Biochemist: The target is a carboxymuconolactone decarboxylase-like domain-containing protein from Pseudomonadota.

Target sequence: MTENDKPKDELLAKGLAMMDEVYGPGVSDMTAMVADYPYPGETVRHLFGEIWNRPHLSIRDRRLLVLGATAMLGRPDLVEVQVRGAILNNELDDNQLEEVALQLAFYAGWGNTTAVWKGIQEAKKKVAEERAAQAKT

Starting minibinder sequence: SIRRRFRKILNNPESPDGTIRAFQANFGDFLEPDEDDDGDEDEARREFREAYEEFMRAYEEKKRQQ

Folding the sequences together gives this model.
């Protein structure tokens, strides 16, 4: 009975779909397994189901904001995740990815931007490998 | 079960390394015990973490065979 009385999962469904749009197919399957826990459940419902779904900035625009934020962390692994999503969605071409690194060099600092550039190159490499593997099937 | 769901993901040809890393980027903190504050880890969180660790070992094994 309590399972049937929960506020229904329109936010969850929207959040899971948005995560696949942001990061590529398959991430929603893993996310669904944690959606009943408080922190992951709030993240998928509100960050992805509501905030990412708002109409006034596109997914691409919101991704550029997140790239700026993750650049300040100096972590190429976090940049790679976002750039992979951008490549899969055709949001940013190679010239535009170079502009991202160039712009951030003057706001996040050259050390953090080296991590941004590394994340971009790793994402390109991995997407190319993924596409080559899929073409063989 | 959690393990059965992970096995389905492992066998899905469209579950590449980038997808797993995207999950970790968003929920990695959920996957790690809180070393500073956690004397009592939630049993459901621990159960998920153990299943996830088993899944990651299986995934890395599959990658090595390629």
């Amino acid at each position: 009975m309590t399972e049937n009385d929960k506020p229904k999962d329109e936010l969850l469904a929207k959040g899971l779909a948005m995560m696949d749009e942001v990061y590529g197919p398959g991430v929603s399957d893993m996310t669904a397994m944690v959606a009943d826990y408080p922190y992951p459940g709030e993240t998928v419902r509100h960050l992805f189901g509501e905030i990412w779904n708002r109409p006034h900035l596109s997914i691409r625009d919101r991704r550029l904001l997140v790239l700026g934020a993750t650049a300040m962390l100096g972590r190429p692994d976090l940049v790679e995740v976002q750039v992979r999503g951008a490549i899969l969605n055709n949001e940013l071409d190679d010239n535009q990815l170079e502009e991202v690194a160039l712009q951030l060099a003057f706001y996040a600092g050259w050390g953090n931007t080296t991590a941004v550039w590394k994340g971009i190159q790793e994402a390109k490499k991995k997407v190319a490998e993924e596409r080559a593997a899929q073409a063989k099937t | 079960s959690i393990r059965r769901r992970f096995r389905k993901i492992l066998n899905n040809p469209e579950s590449p390394d980038g997808t797993i890393r995207a999950f970790q980027a968003n929920f990695g903190d959920f996957l790690e015990p809180d070393e500073d504050d956690d004397g009592d880890e939630d049993e459901a969180r621990r159960e998920f973490r153990e299943a996830y660790e088993e899944f990651m070992r299986a995934y890395e094994e599959k990658k090595r065979q390629q």

Structural biologist: Every verdict on binding, like every structure here, comes from prediction rather than measurement.

Biochemist: What does the binder mutation Phe6Glu do in the first trial?

Structural biologist: It is strongly disfavored by the calculation. Phe6, in helix 1, rests against target Met33, and with glutamate no reliable binding mode emerges. A charged group is probably a poor partner for that greasy methionine.

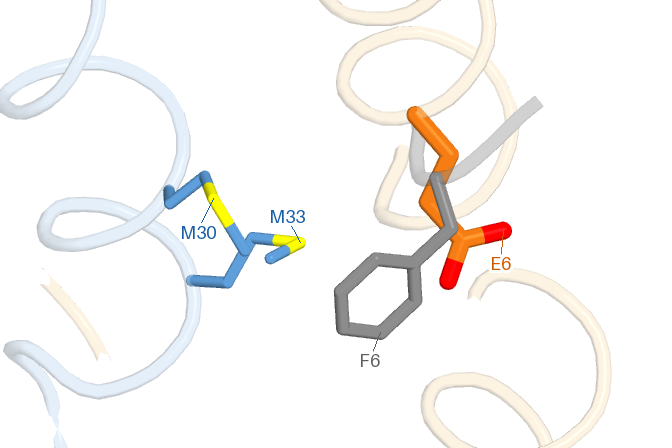
Phe6Glu beside target Met30 and Met33, with the old side chain gray, the new one orange and target residues blue. The close-ups each come from a single predicted structure, whose polar contacts are dashed; a bond that most other predictions lack is treated as absent in the text.

Biochemist: And Phe6His at the same position?

Structural biologist: The predicted effect is negative, though less severe. Again the binder cannot be placed with confidence. Histidine keeps a ring, but may be too polar to replace phenylalanine against target Met33.

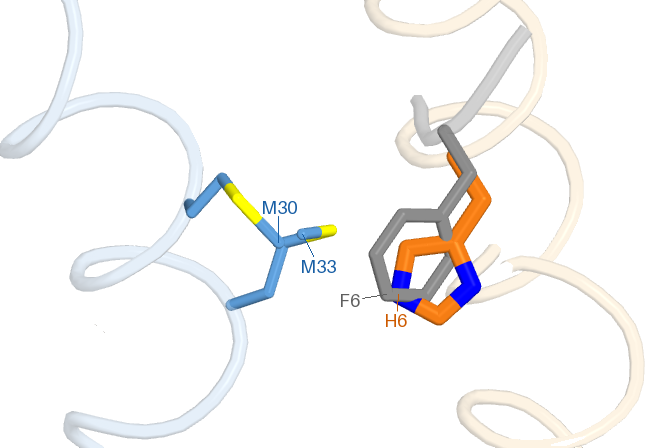
Phe6His with target Met30 and Met33.

Biochemist: What about Asn26Val, in helix 2?

Structural biologist: The calculation is essentially indifferent, so the starting sequence remains the working design. Valine gives up a hydrogen bond to target Tyr23 but still touches Met19, Tyr23 and Phe48, suggesting that this bond is dispensable.

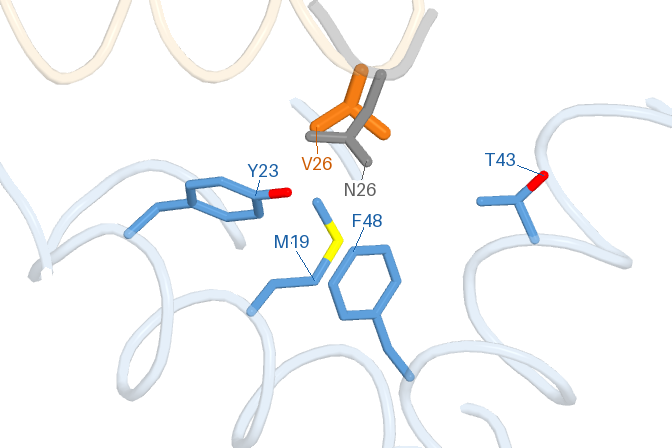
Asn26Val among target Met19, Tyr23, Thr43 and Phe48.

Biochemist: How does Arg5Tyr fare in helix 1?

Structural biologist: It is predicted to destabilize the complex. Tyrosine keeps arginine's contact with target Met33 and adds packing and backbone hydrogen bonds at Asp29 and Met30. However, binder Phe6, Phe30 and Tyr52 lose target Met33, Val34 and Met30, respectively, which may outweigh those gains.

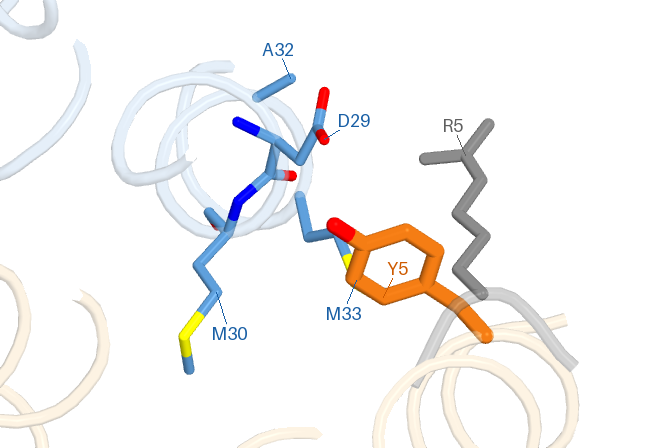
Arg5Tyr near target Asp29, Met30, Ala32 and Met33.

Biochemist: What happens with Phe23Pro, in helix 2?

Structural biologist: The predicted effect is strongly negative. Phe23 lies across target Met30, Thr31 and Val34, whereas the variant has no dependable pose. Proline removes the ring and probably distorts the helix too.

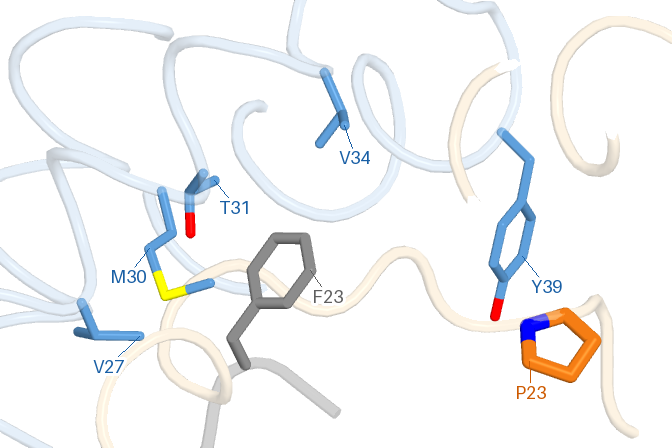
Phe23Pro laid onto the earlier design's pose, near target Met30, Thr31 and Val34.

Biochemist: And Glu14Ala, in the loop before helix 2?

Structural biologist: This mutation is favored by the calculation and enters the working design. Neither side chain touches the target consistently. Binder Thr19 gains a contact with target Met30, but the contacts do not clearly explain the benefit.

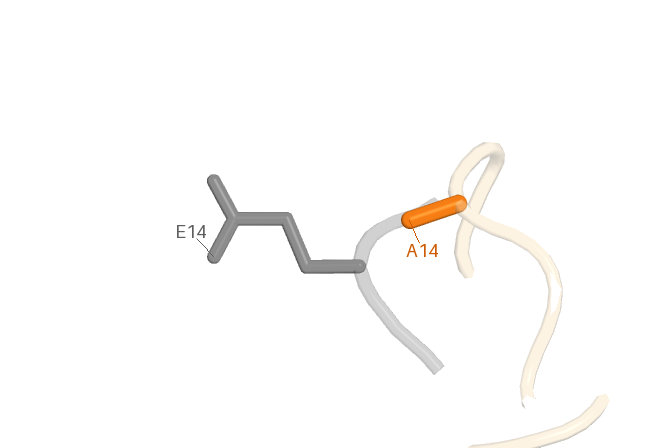
Glu14Ala, with no target residue close enough to draw.

Biochemist: What does Ala22Leu do in helix 2?

Structural biologist: It is predicted to stabilize the complex and is carried forward. Leucine retains alanine's contacts with target Tyr23 and Val27 and also reaches Val81, plausibly filling hydrophobic space better. Binder Ile2, Phe6 and Ile9 also gain contacts, while Thr19, Arg21 and Ala25 lose some.

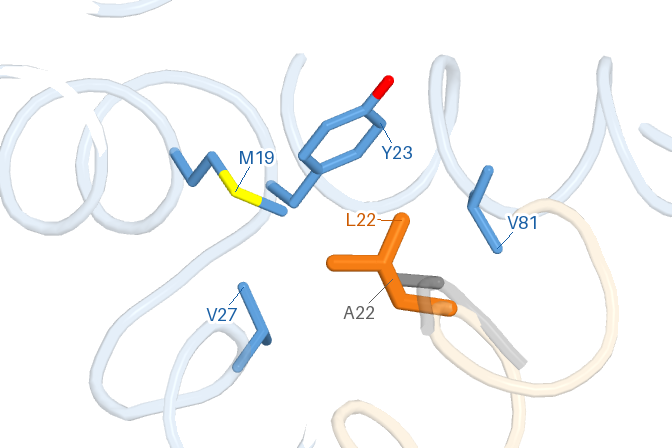
Ala22Leu among target Met19, Tyr23, Val27 and Val81.

Biochemist: How about Asp17Glu, early in that helix?

Structural biologist: The predicted effect is neutral, so Asp17 stays. Aspartate has no persistent partner in the working design, while the longer glutamate forms a salt bridge with target Lys126. Such a pair may gain little over leaving both charges in water.

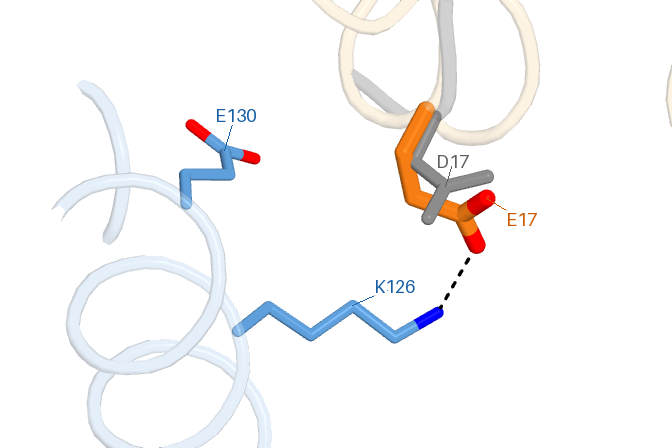
Asp17Glu near target Lys126 and Glu130.

Biochemist: What comes of Phe6Tyr/Arg21Tyr?

Structural biologist: The calculation strongly disfavors the pair and gives no trustworthy pose. Beforehand, Phe6 touches target Met30 and Met33, and Arg21 in helix 2 forms a salt bridge with target Glu80, although it sits near the like charge of Lys126. Adding a hydroxyl beside methionines or losing the bridge could hurt, but this trial cannot separate them.

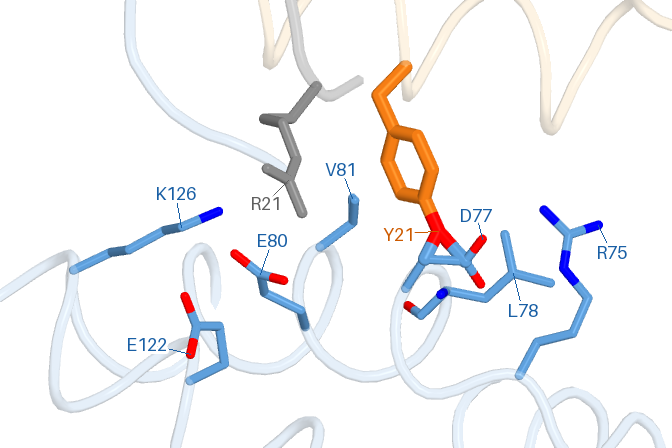
Arg21Tyr, with target residues including Glu80, Val81 and Lys126.

Biochemist: And Phe30Ser, in helix 2?

Structural biologist: It is predicted to destabilize the complex greatly. The ring nestles against target Val34, Tyr37 and Pro40, whereas small, polar serine makes no lasting contact. Leaving that patch uncovered is the likely cost, and binder Leu22 and Ala25 lose contacts as well.

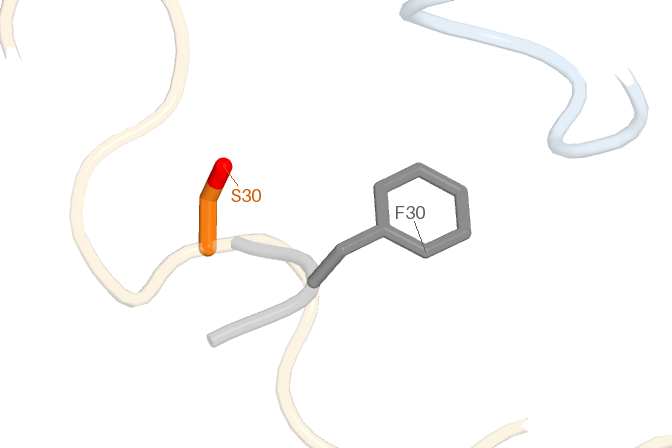
Phe30Ser, with the old binder laid onto the new pose and no target residue close enough to draw.

Biochemist: What does Phe48Trp do in helix 3?

Structural biologist: Its predicted effect is negative. Tryptophan keeps target Met33 and Val34 and adds Met30, but binder Ile2 loses Met33 and binder Thr19 switches hydrogen-bond partners. The bulkier ring may nudge its neighbors out of place.

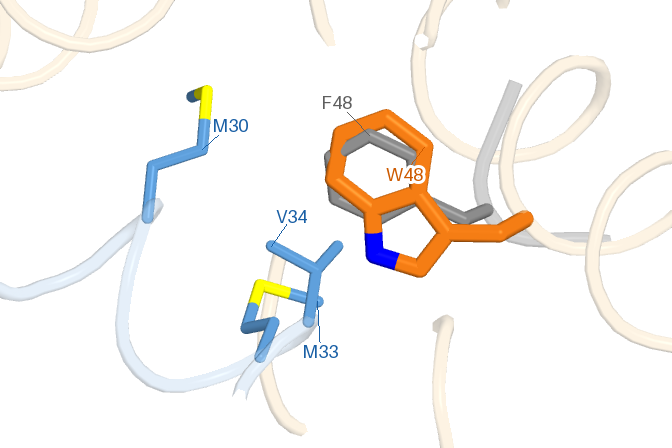
Phe48Trp beside target Met30, Met33 and Val34.

Biochemist: How does Leu22Tyr/Asn26Leu fare?

Structural biologist: The predicted effect is positive, and both mutations join the working design. Tyr22 keeps target Tyr23 and Val27 while exchanging Val81 for Met19. Asn26 by now only grazes target Tyr23 and Leu78, whereas leucine settles against Leu78. Binder Thr19 also shifts its hydrogen bonding from the backbone of target Gly26 to that of Val27 and Met30. Better hydrophobic fit is plausible, but neither mutation can be credited alone.

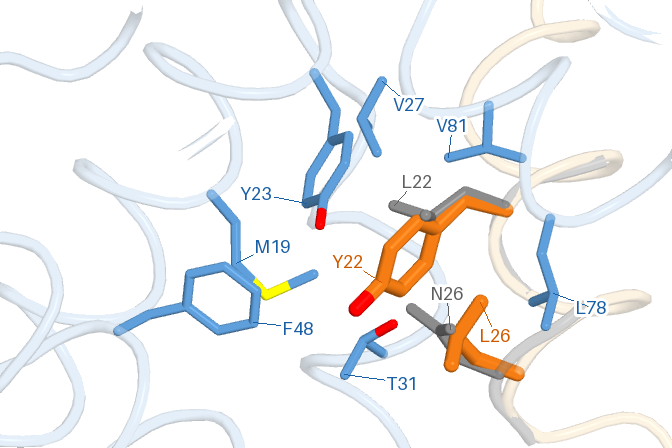
Leu22Tyr/Asn26Leu among target residues including Met19, Tyr23, Val27 and Leu78.

Biochemist: What about Phe23Ile?

Structural biologist: It is heavily disfavored by the calculation. No convincing pose replaces the one with Phe23 on target Met30, Thr31 and Val34. Together with the proline result, this suggests that the broad ring matters and hydrophobicity alone is insufficient.

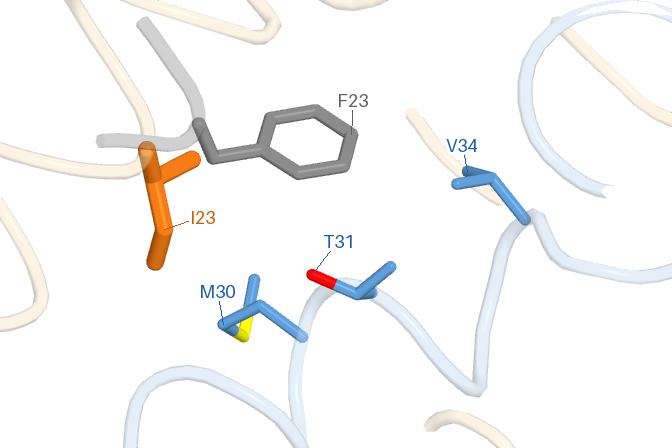
Phe23Ile with target Met30, Thr31 and Val34.

Biochemist: And Tyr52Ile, in helix 3?

Structural biologist: A large destabilization is predicted. Tyr52 leans on target Met30, and the variant's placement is uncertain. Shorter, branched isoleucine might miss the methionine or disturb the binder's own fold.

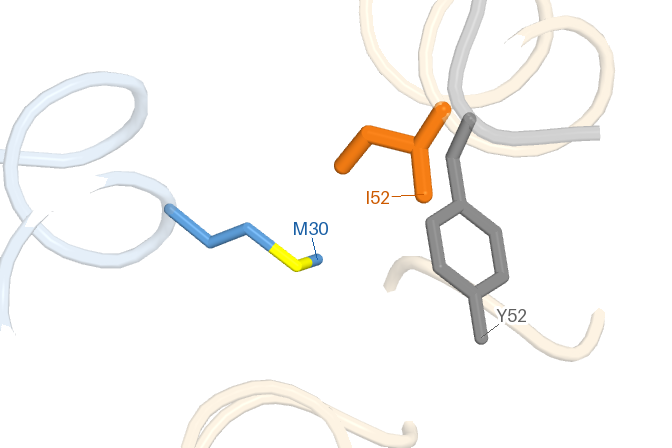
Tyr52Ile laid onto the earlier design's pose, beside target Met30.

Biochemist: What happens with Arg5Asn/Phe27Thr?

Structural biologist: The predicted effect is sharply negative. Asn5 preserves the contact with target Met33, though binder Ile2 loses it. In helix 2, Phe27 spans target Thr31, Tyr39, Pro40 and Thr43, while threonine merely brushes Thr31 and Val34. That lost packing is a plausible cause, but neither mutation is tested alone.

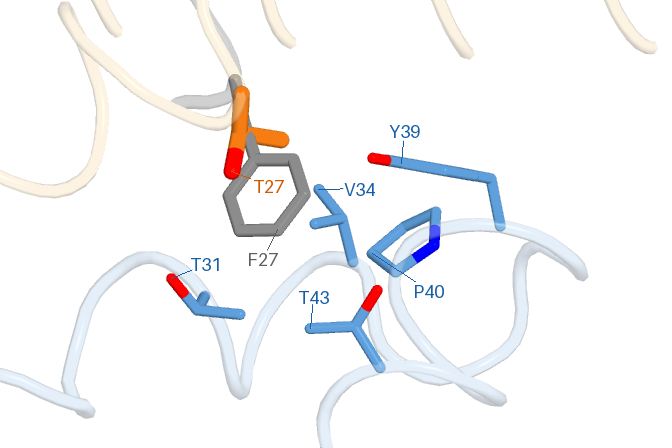
Phe27Thr near target Thr31, Val34, Tyr39, Pro40 and Thr43.

Biochemist: How about Ile2Val/Phe30Ile?

Structural biologist: This pair is disfavored by the calculation. In helix 1, valine scarcely reaches target Met33, which Ile2 contacts. Ile30 holds target Val34 and Tyr37 but loses Pro40, and binder Phe23 loses target Thr31. Both smaller side chains may contribute by loosening the packing.

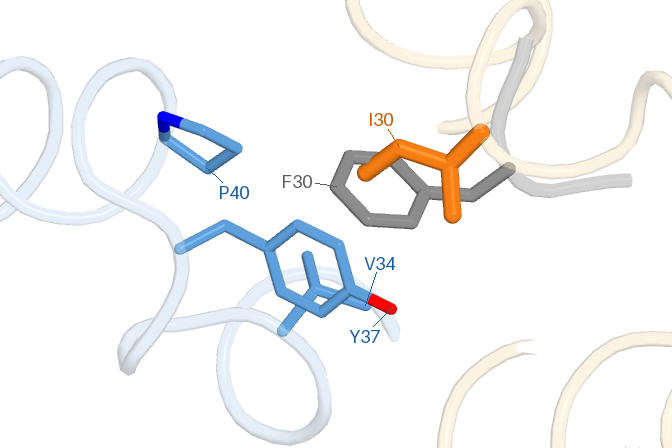
Phe30Ile beside target Val34, Tyr37 and Pro40.

Biochemist: Which design comes out best overall?

Structural biologist: The one carrying Glu14Ala/Ala22Tyr/Asn26Leu. The calculation favors it by a wide margin over the start and models its interface with confidence.

Final sequence: SIRRRFRKILNNPASPDGTIRYFQALFGDFLEPDEDDDGDEDEARREFREAYEEFMRAYEEKKRQQ

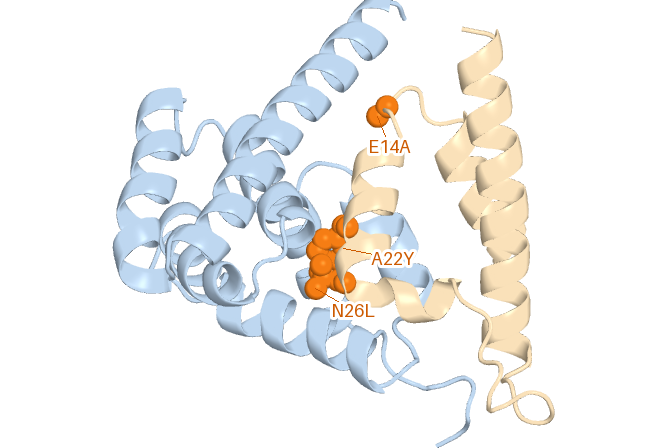
The whole final complex, with the target pale blue, the binder pale orange and side chains differing from the start as orange spheres.

Biochemist: So what does this target want from a binder?

Structural biologist: The predictions favor aromatic cover over a largely hydrophobic surface. Binder Phe6, Phe23, Phe48 and Tyr52 gather around target Met30, Met33 and Val34, while binder Phe27 and Phe30 extend that cover toward target Tyr37 and Pro40. They also favor a large, mostly nonpolar residue at binder position 22, best as tyrosine paired with Leu26, and alanine over glutamate at loop position 14.

They argue against polar replacements at binder positions 6 and 30, removing the rings at 23 and 52, and enlarging Phe48 to tryptophan. Extra hydrogen bonds from position 5 or a salt bridge from position 17 bring no predicted gain, so preserving the fitted nonpolar contacts comes first.